# Nanobody design against a cyanobacterial chemotaxis protein

The target was a chemotaxis signal transduction protein from Cyanophyceae, or possibly one domain of it. Its binding site was made up mostly of strands and loops, with a small contribution from a helix.

Target sequence: MNASNIKLLTQPQKNLGDGYLQFELNQNTAAVLLVNFIQEVAVLPLEAITSIPNTSEPILGLMSWRNRIIWVVDLPNILGFESQFYRMGQCNIIVISHQKETIGLMVPEIRGTVRFNSGAIQPPDSQDSHIVPYLNGCIWHENELNLLLNIQAILKSSFLHVK

Starting nanobody (VHH): EVQLQASGGGFVQPGGSLRLSCAASGSTSNILVVGWFRQAPGKEREFVSAIVLKGPAKSYYADSVKGRFTISRDNSKNTVYLQMNSLRAEDTATYYCAPIRPGGGVDSYDYWGQGTQVTVSS

This is the structural model for those sequences.
């Protein structure tokens, strides 16, 4: 998915709702992210990420992106799931930006784009209280629960900040 | 909190050279990567170069400066350097150094300082 396709998806369509990128956090858990925050979706070889020692566990390293440097993080790991990083032959990276903060999110698998109206958003499932701070809600789609991620909460995660 | 201060700017003719310094005024134990950035009047701040302080000896360069600029560090002085050779008029800008932290973008560092002016003109 390139920048032009992402821009088309950020425009709401009246009867279809807002655009979301759907992806997996593991084999059993699907998530969605509002495409308005997405700059690019890339599939890159593992060598594109330079590992940096003495970082917190979810931090995978650095990559070059559009003539700059960004950090890449293990999104499932930030959310409390087991890392899926080394089980993939290539790295699926969702580059997000909010308020000039840009970061790469590694995910195990990207499914595609879907549309939902804001009325379809339900309160987060309370069964996993440690993940709830990272959610803006949940959305049922084709009998599957999708976690709607809170980008601001991800960007402010204590795993990402070195003191 | 760490403050990084850029210095060493000046006026130079095209084709000339300058060496910029980035000195820390506090502990650098929590700084993993230092970047050089520049901003010309009326333009957005842009990435120039970066160096890993802790870990592999790895440096990064924007395409526009590759082969002309060299980033380095001196651990004994807690200082990062940017050697700028073959300078061009388009390199004219205020240069800043800042940590590149996880969870932040180019503009997320709170302590940009005043920077150091580099002017390349005949």
């Amino acid at each position: 998915m390139n920048a032009s396709n992402i821009k088309l998806l950020t425009q709401p369509q009246k009867n279809l709702g807002d655009g979301y990128l759907q992806f997996e956090l593991n084999q059993n858990t699907a998530a969605v992210l509002l495409v308005n925050f997405i700059q690019e979706v890339a599939v890159l070889p593992l060598e594109a990420i330079t590992s940096i020692p003495n970082t917190s566990e979810p931090i995978l390293g650095l990559m070059s992106w559009r003539n700059r440097i960004i950090w890449v993080v293990d999104l499932p790991n930030i959310l409390g799931f087991e890392s899926q990083f080394y089980r993939m032959g290539q790295c699926n990276i969702i580059v997000i930006s909010h308020q000039k903060e840009t970061i790469g999110l590694m995910v195990p698998e990207i499914r595609g784009t879907v549309r939902f109206n804001s009325g379809a958003i339900q309160p987060p499932d309370s069964q996993d209280s440690h993940i709830v701070p990272y959610l803006n809600g949940c959305i049922w789609h084709e009998n599957e629960l999708n976690l709607l991620l809170n980008i601001q909460a991800i960007l402010k995660s204590s795993f990402l900040h070195v003191k | 909190e760490v403050q990084l201060q850029a210095s060493g700017g000046g006026f130079v003719q095209p084709g000339g050279s300058l060496r910029l310094s980035c000195a820390a005024s506090g502990s650098t134990s929590n700084i993993l990567v230092v970047g050089w950035f520049r901003q010309a009047p009326g333009k957005e701040r842009e990435f120039v170069s970066a160096i890993v302080l802790k870990g592999p000896a790895k440096s990064y360069y924007a395409d526009s400066v590759k082969g002309r600029f060299t980033i380095s560090r001196d651990n004994s002085k807690n200082t990062v350097y940017l050697q700028m050779n073959s300078l061009r008029a388009e390199d004219t800008a205020t240069y800043y150094c800042a940590p590149i932290r996880p969870g932040g973008g180019v503009d997320s560092y709170d302590y940009w300082g005043q920077g150091t002016q580099v002017t390349v003109s005949s």

All structures and binding outcomes here were predicted in silico, with variants judged by a model's interface score rather than by measurement. Numbering is sequential along each chain and follows no antibody scheme. Each variant was made from the working design, and its mutations were carried forward only where stated.

## The surface around target Leu62 and Trp71

Binder isoleucine 100 to leucine and valine 106 to isoleucine, both in CDR3, left computed binding about the same. Ile100 had made a backbone hydrogen bond to target Trp71, whereas Leu100 packed against target Ile69. Position 106 traded a glancing contact with target Arg68 for one with Lys100. The starting sequence remained the working design.

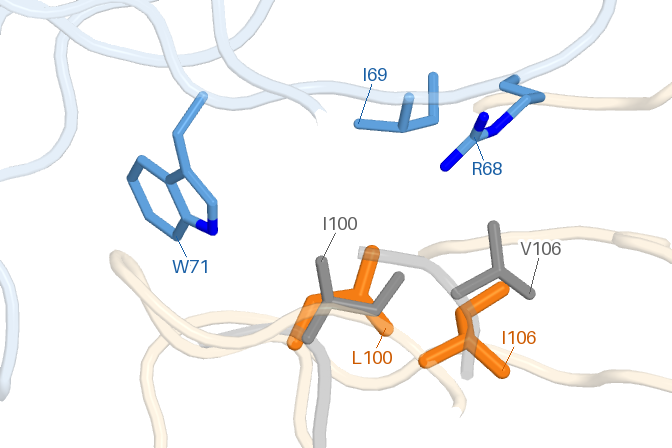
Isoleucine 100 to leucine and valine 106 to isoleucine, with old side chains in gray, new ones in orange, and target Arg68, Ile69 and Trp71 in blue. Only one of the repeated predictions is pictured each time, with dashes for its possible hydrogen bonds; the description keeps to bonds found in a majority of the models.

Valine 33 to aspartate, in CDR1, was predicted to weaken binding greatly. Val33 had rested against target Leu62 and Trp71, and the variant could not be placed reliably on the target. Burying a carboxylate against those nonpolar side chains would probably strip it of water without supplying a countercharge.

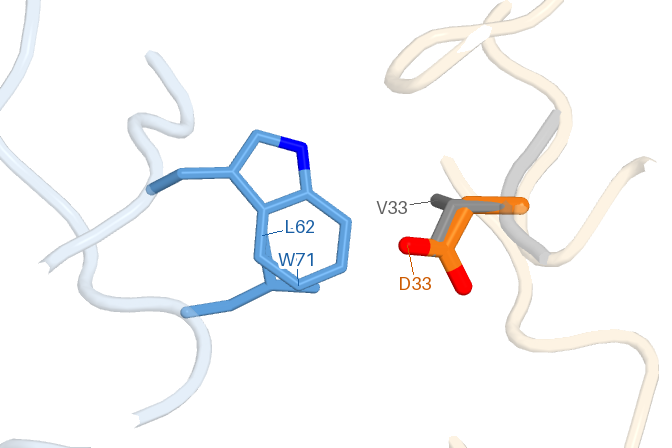
Valine 33 to aspartate, overlaid on the earlier pose beside target Leu62 and Trp71.

With isoleucine 100 to valine and serine 108 to lysine, computed binding went down sharply. The original CDR3 residues had provided the backbone bond to target Trp71 and a faint contact with target Glu101. The variant's pose was uncertain, and those contacts did not reveal which mutation was responsible.

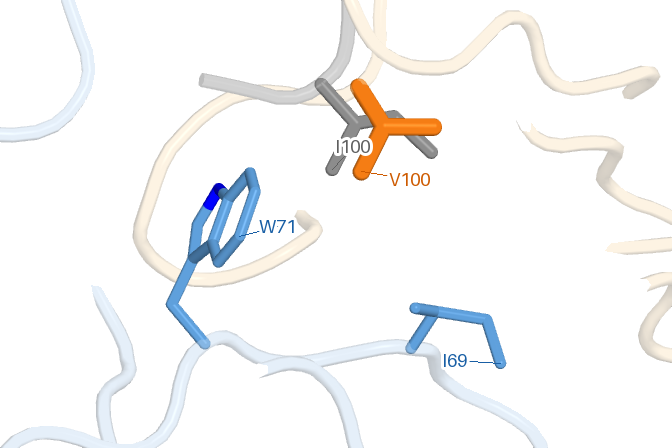
Isoleucine 100 to valine, with target Ile69 and Trp71.

The variant combining leucine 32 to methionine in CDR1 with proline 102 to lysine in CDR3 was far inferior by the score. Leu32 had only grazed target Pro53, Asn54 and Thr55, while Pro102 had nestled against target Ile59, Trp71 and Leu160. No dependable pose emerged. A charged lysine in that hydrophobic patch seemed the likelier cause, though it was not tested alone.

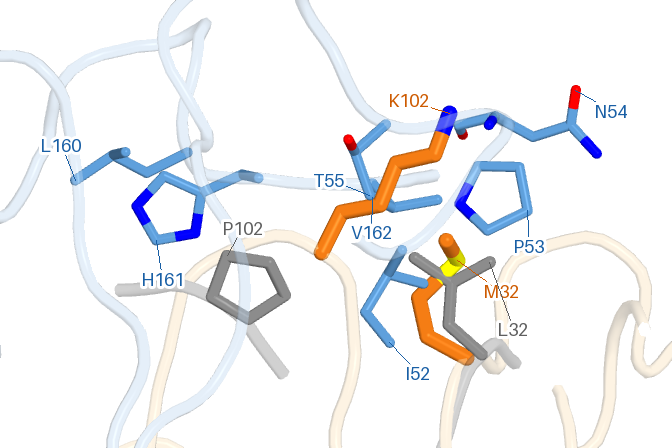
Proline 102 to lysine and leucine 32 to methionine on the earlier pose, near target Pro53, Asn54, Thr55 and Leu160.

Valine 33 to tyrosine with glycine 105 to lysine lowered computed binding steeply. The model could not settle on a pose. Tyrosine may have been too large for valine's place against target Leu62 and Trp71. Lysine also added bulk and charge where CDR3 had skimmed target Lys100, Glu101 and Thr102.

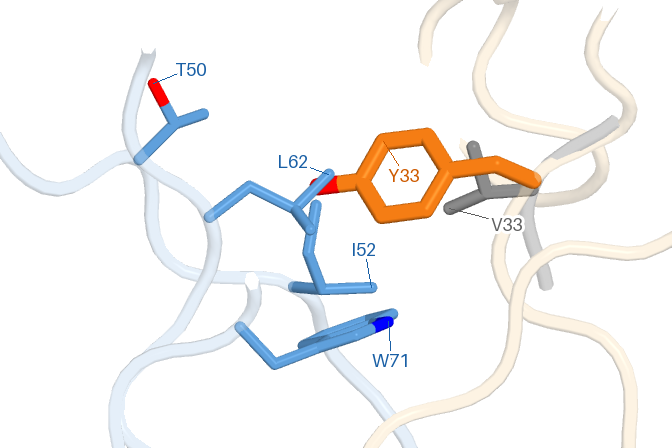
Valine 33 to tyrosine on the earlier pose, among target Thr50, Ile52, Leu62 and Trp71.

## CDR3 and the target strand around Glu101

Proline 102 to phenylalanine with serine 108 to lysine was predicted to weaken binding. The ring kept proline's contact with target Trp71 and reached Ile103, Ser158, Phe159 and Val162, but gave up Ile59 and Leu160. Lys108 found no stable partner, although serine had lain near target Glu101. Binder Lys58 gained packing against target Thr50, while binder Ile100 lost its backbone bond to Trp71, suggesting that the loop had shifted to accommodate the mutations.

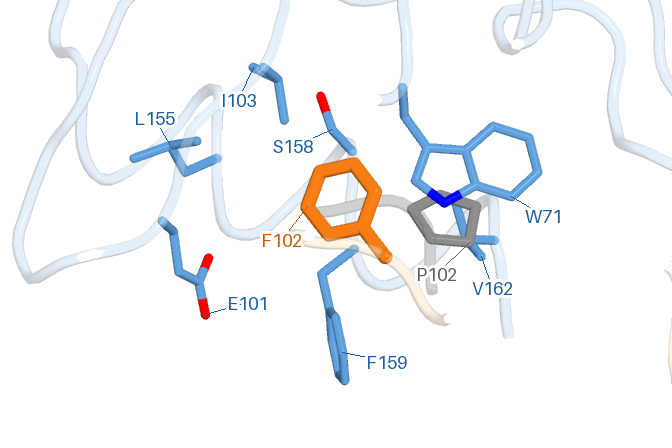
Proline 102 to phenylalanine, with target Trp71, Ile103, Ser158, Phe159 and Val162.

Glycine 55 to glutamate in CDR2, together with proline 102 to glutamate, glycine 103 to serine and glycine 105 to serine, proved far inferior by the score. The glycines had made only marginal contacts, and the variant had no trustworthy pose. Placing an acid in proline's nonpolar surroundings was a plausible cause, but the four mutations could not be separated.

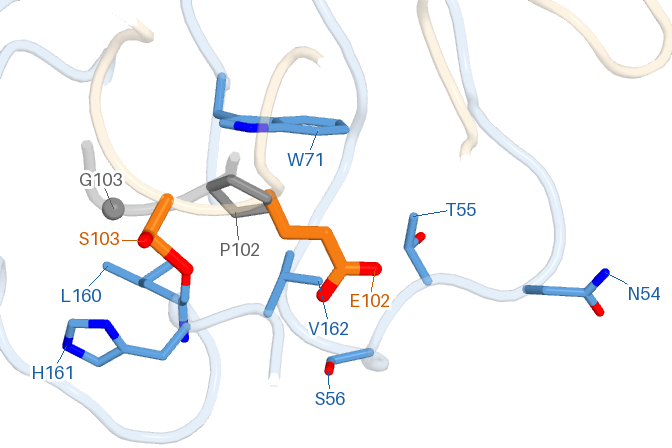
Proline 102 to glutamate and glycine 103 to serine, near target Thr55, Trp71, Leu160 and His161.

With proline 102 to alanine and glycine 104 to arginine, computed binding went up. Ala102 stayed against target Trp71 and met Thr55 in place of Ile59 and Leu160. Where glycine had hardly reached the target, Arg104 formed a salt bridge with target Glu101 and lay against His161. Binder Ile100 exchanged its backbone bond to Trp71 for packing. Arginine's reach and alanine's compact fit may both have helped, and the pair entered the working design.

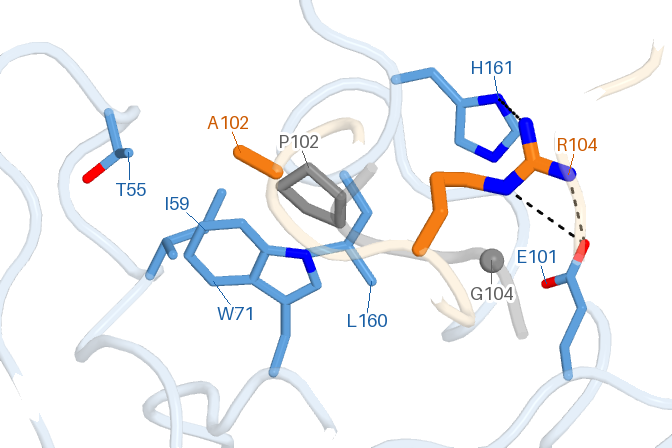
Proline 102 to alanine and glycine 104 to arginine, with target Thr55, Trp71, Glu101 and His161.

Leucine 32 to arginine, alanine 50 to isoleucine, arginine 101 to aspartate and arginine 104 to isoleucine were together predicted to weaken binding severely. The variant removed the arginine that paired with target Glu101 and put a charge where Leu32 now packed against target Ile52. Arg101 had bonded to target Trp71 through its backbone, and Ala50 in CDR2 had scarcely met target Ile69. Without a reliable pose, the loss could not be apportioned.

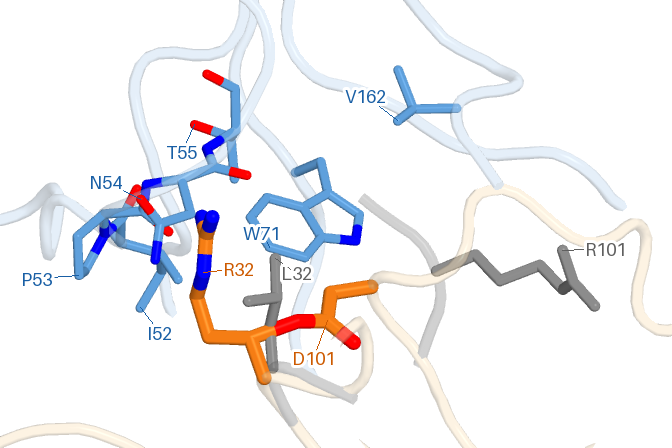
Leucine 32 to arginine and arginine 101 to aspartate on the earlier pose, near target Ile52, Asn54, Trp71 and Val162.

Glycine 105 to serine, on its own, was superior by the score. Glycine had only brushed the target strand, but serine hydrogen-bonded to the backbone of target Lys100, bonded through its own backbone to Glu101, and packed against that glutamate. Nearby, binder Arg104 gained a backbone bond to target Trp71, binder Asp107 packed against Lys100, and binder Ser108 bonded to Glu101. This polar network apparently outweighed the lost packing of binder Tyr60 on target Leu62 and binder Val106 on target Ile69. Ser105 was carried forward.

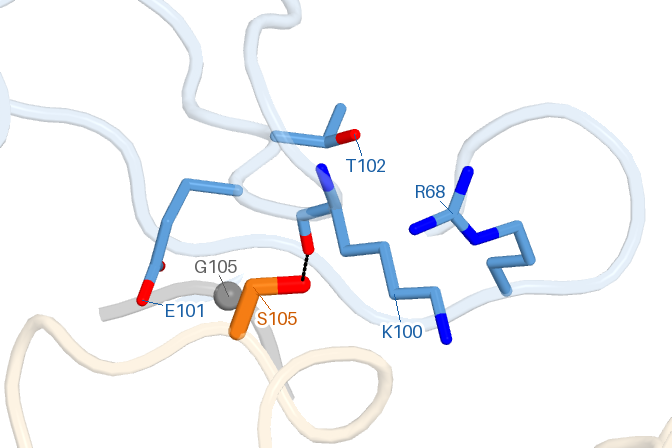
Glycine 105 to serine, with target Arg68, Lys100, Glu101 and Thr102.

## The target loop around Pro53 and the CDR3 flanks

After glycine 55 to glutamine and arginine 101 to leucine, computed binding fell a long way. Position 55 still only grazed target Pro53, and Leu101 kept the backbone bond to target Trp71. Elsewhere, binder Lys54 gained packing on Pro53, but Ala102 lost target Thr55 and Arg104 lost its backbone bond to Trp71. These modest shifts did not readily explain so large a drop.

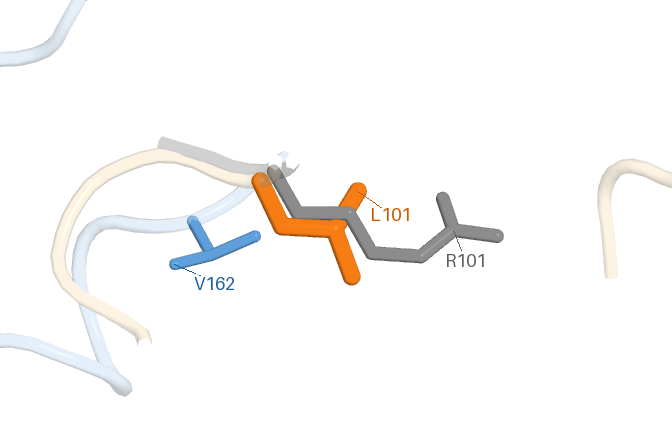
Arginine 101 to leucine, beside target Val162.

Valine 33 to lysine with isoleucine 100 to valine was far inferior by the score. The original residues had packed against target Leu62 and Trp71, respectively, and no convincing complex was predicted without them. A charge at position 33 again seemed poorly suited, although shortening Ile100 may also have cost packing.

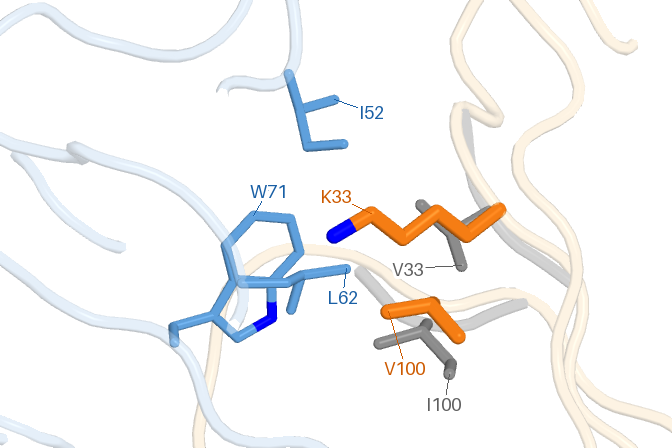
Isoleucine 100 to valine and valine 33 to lysine on the earlier pose, with target Ile52, Leu62 and Trp71.

Leucine 32 to tyrosine, alanine 57 to aspartate, arginine 101 to leucine and aspartate 107 to glutamate were together predicted to strengthen binding. Tyr32 kept leucine's contact with target Ile52, extended over Pro53 and Asn54, and hydrogen-bonded to Asn54. Binder Val33 also gained packing on Ile52. Glu107 preserved aspartate's salt bridge to target Arg68 but not its packing on Lys100, Leu101 kept its backbone bond, and position 57 in CDR2 had no lasting contact before or after.

Tyrosine, with a broad ring and a polar tip for a partly polar loop, offered the most visible explanation, but it was not isolated. All four mutations joined the working design. Leu101 had now appeared in both an inferior and a superior variant, so its own effect remained unclear.

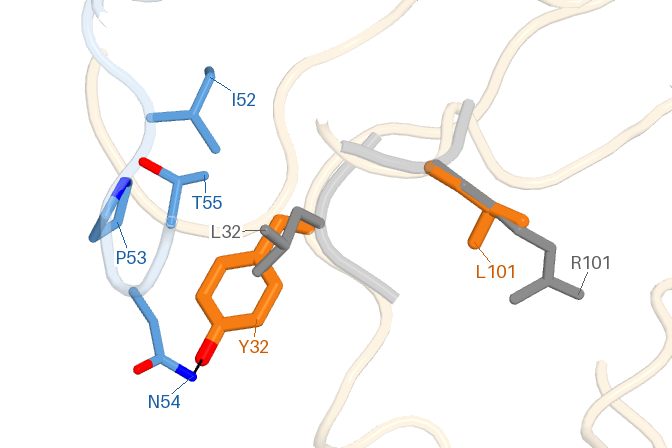
Leucine 32 to tyrosine and arginine 101 to leucine, with target Ile52, Pro53, Asn54 and Thr55.

Serine 108 to glutamate sent computed binding sharply down. Serine had packed against target Glu101 and hydrogen-bonded to it, whereas glutamate brought a second negative charge close by, probably causing repulsion. CDR1 contacts also rearranged. Binder Tyr32 traded target Pro53 for Thr55 and moved its bond to the Asn54 backbone, Val33 lost target Ile52, and Asn30 bonded to the backbone of target Lys163.

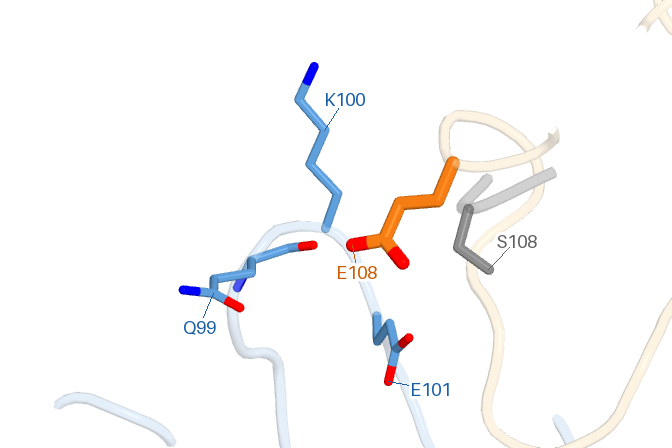
Serine 108 to glutamate, beside target Gln99, Lys100 and Glu101.

Glycine 55 to serine with alanine 102 to leucine was predicted to weaken binding greatly. Gly55 had lain at the edge of target Pro53, while Ala102 had fitted against target Thr55, Trp71 and Val162. The variant's placement was unreliable. Branched leucine may have fitted that space poorly, or CDR2 may have needed glycine's backbone freedom.

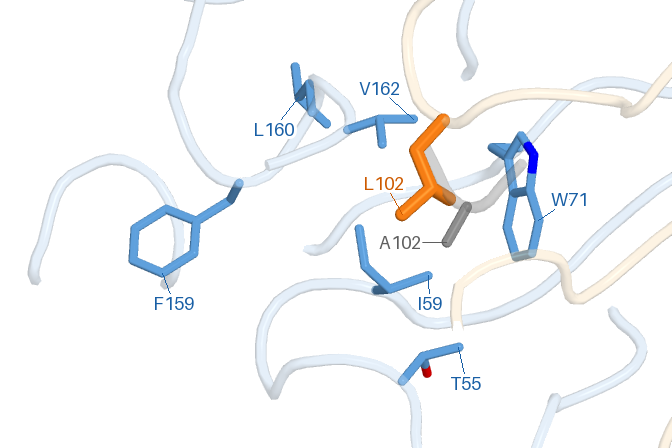
Alanine 102 to leucine, among target Thr55, Ile59, Trp71, Leu160 and Val162.

Valine 33 to methionine was far inferior by the score. Valine had packed against target Ile52 and Leu62, and methionine yielded no credible pose. Since both residues are nonpolar, the position seemed to depend on valine's short, branched shape as well as its hydrophobicity.

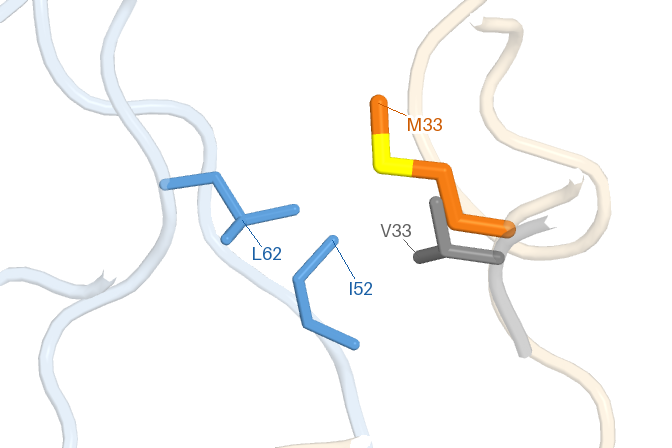
Valine 33 to methionine, with target Ile52 and Leu62.

## The whole interface

The best design carried Tyr32, Asp57, Leu101, Ala102, Arg104, Ser105 and Glu107. It was far superior to the starting nanobody by the score, and its interface was predicted with confidence.

Final sequence: EVQLQASGGGFVQPGGSLRLSCAASGSTSNIYVVGWFRQAPGKEREFVSAIVLKGPDKSYYADSVKGRFTISRDNSKNTVYLQMNSLRAEDTATYYCAPILAGRSVESYDYWGQGTQVTVSS

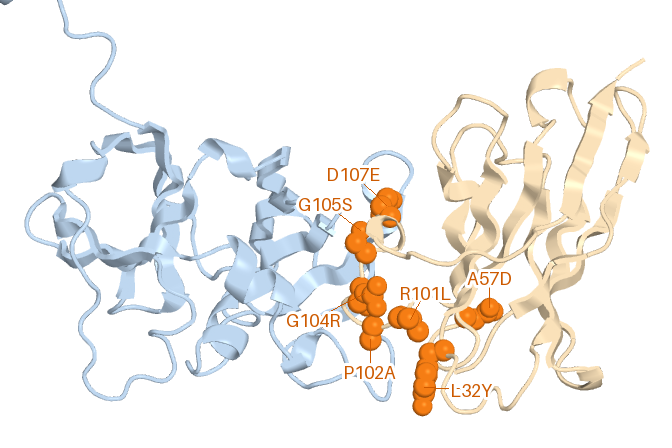
The final complex, with the target in pale blue, the binder in pale orange and side chains that differ from the start as orange spheres.

The predictions favored a closely fitted nonpolar center, with binder Val33 against target Ile52 and Leu62, Ile100 against target Ile69 and Trp71, and a small Ala102 beside Trp71. Binder residues 101 and 104 bonded to that tryptophan through their backbones. Arg104 also lay against target His161, though its earlier salt bridge was absent from the final model.

Around this center, they favored small hydroxyl side chains at binder positions 105 and 108 facing target Glu101, an acid at 107 for target Arg68, and probably tyrosine at 32 along the target's Ile52 to Asn54 loop. Several binder residues made contacts but were never varied: framework Phe47, Tyr60 and Asp63 covered target Thr50 and Asn67 to Ile69, while CDR2 Val52, Pro56 and Lys58 met target Thr50 and Ile52.

The predictions most clearly disfavored replacing binder Val33 with a charged or longer residue, and placing an acid at 108. Charge or bulk at 102, valine at 100, lysine at 108 and replacements of Gly55 appeared only in inferior variants, but always alongside other mutations, so the case for avoiding them was less certain.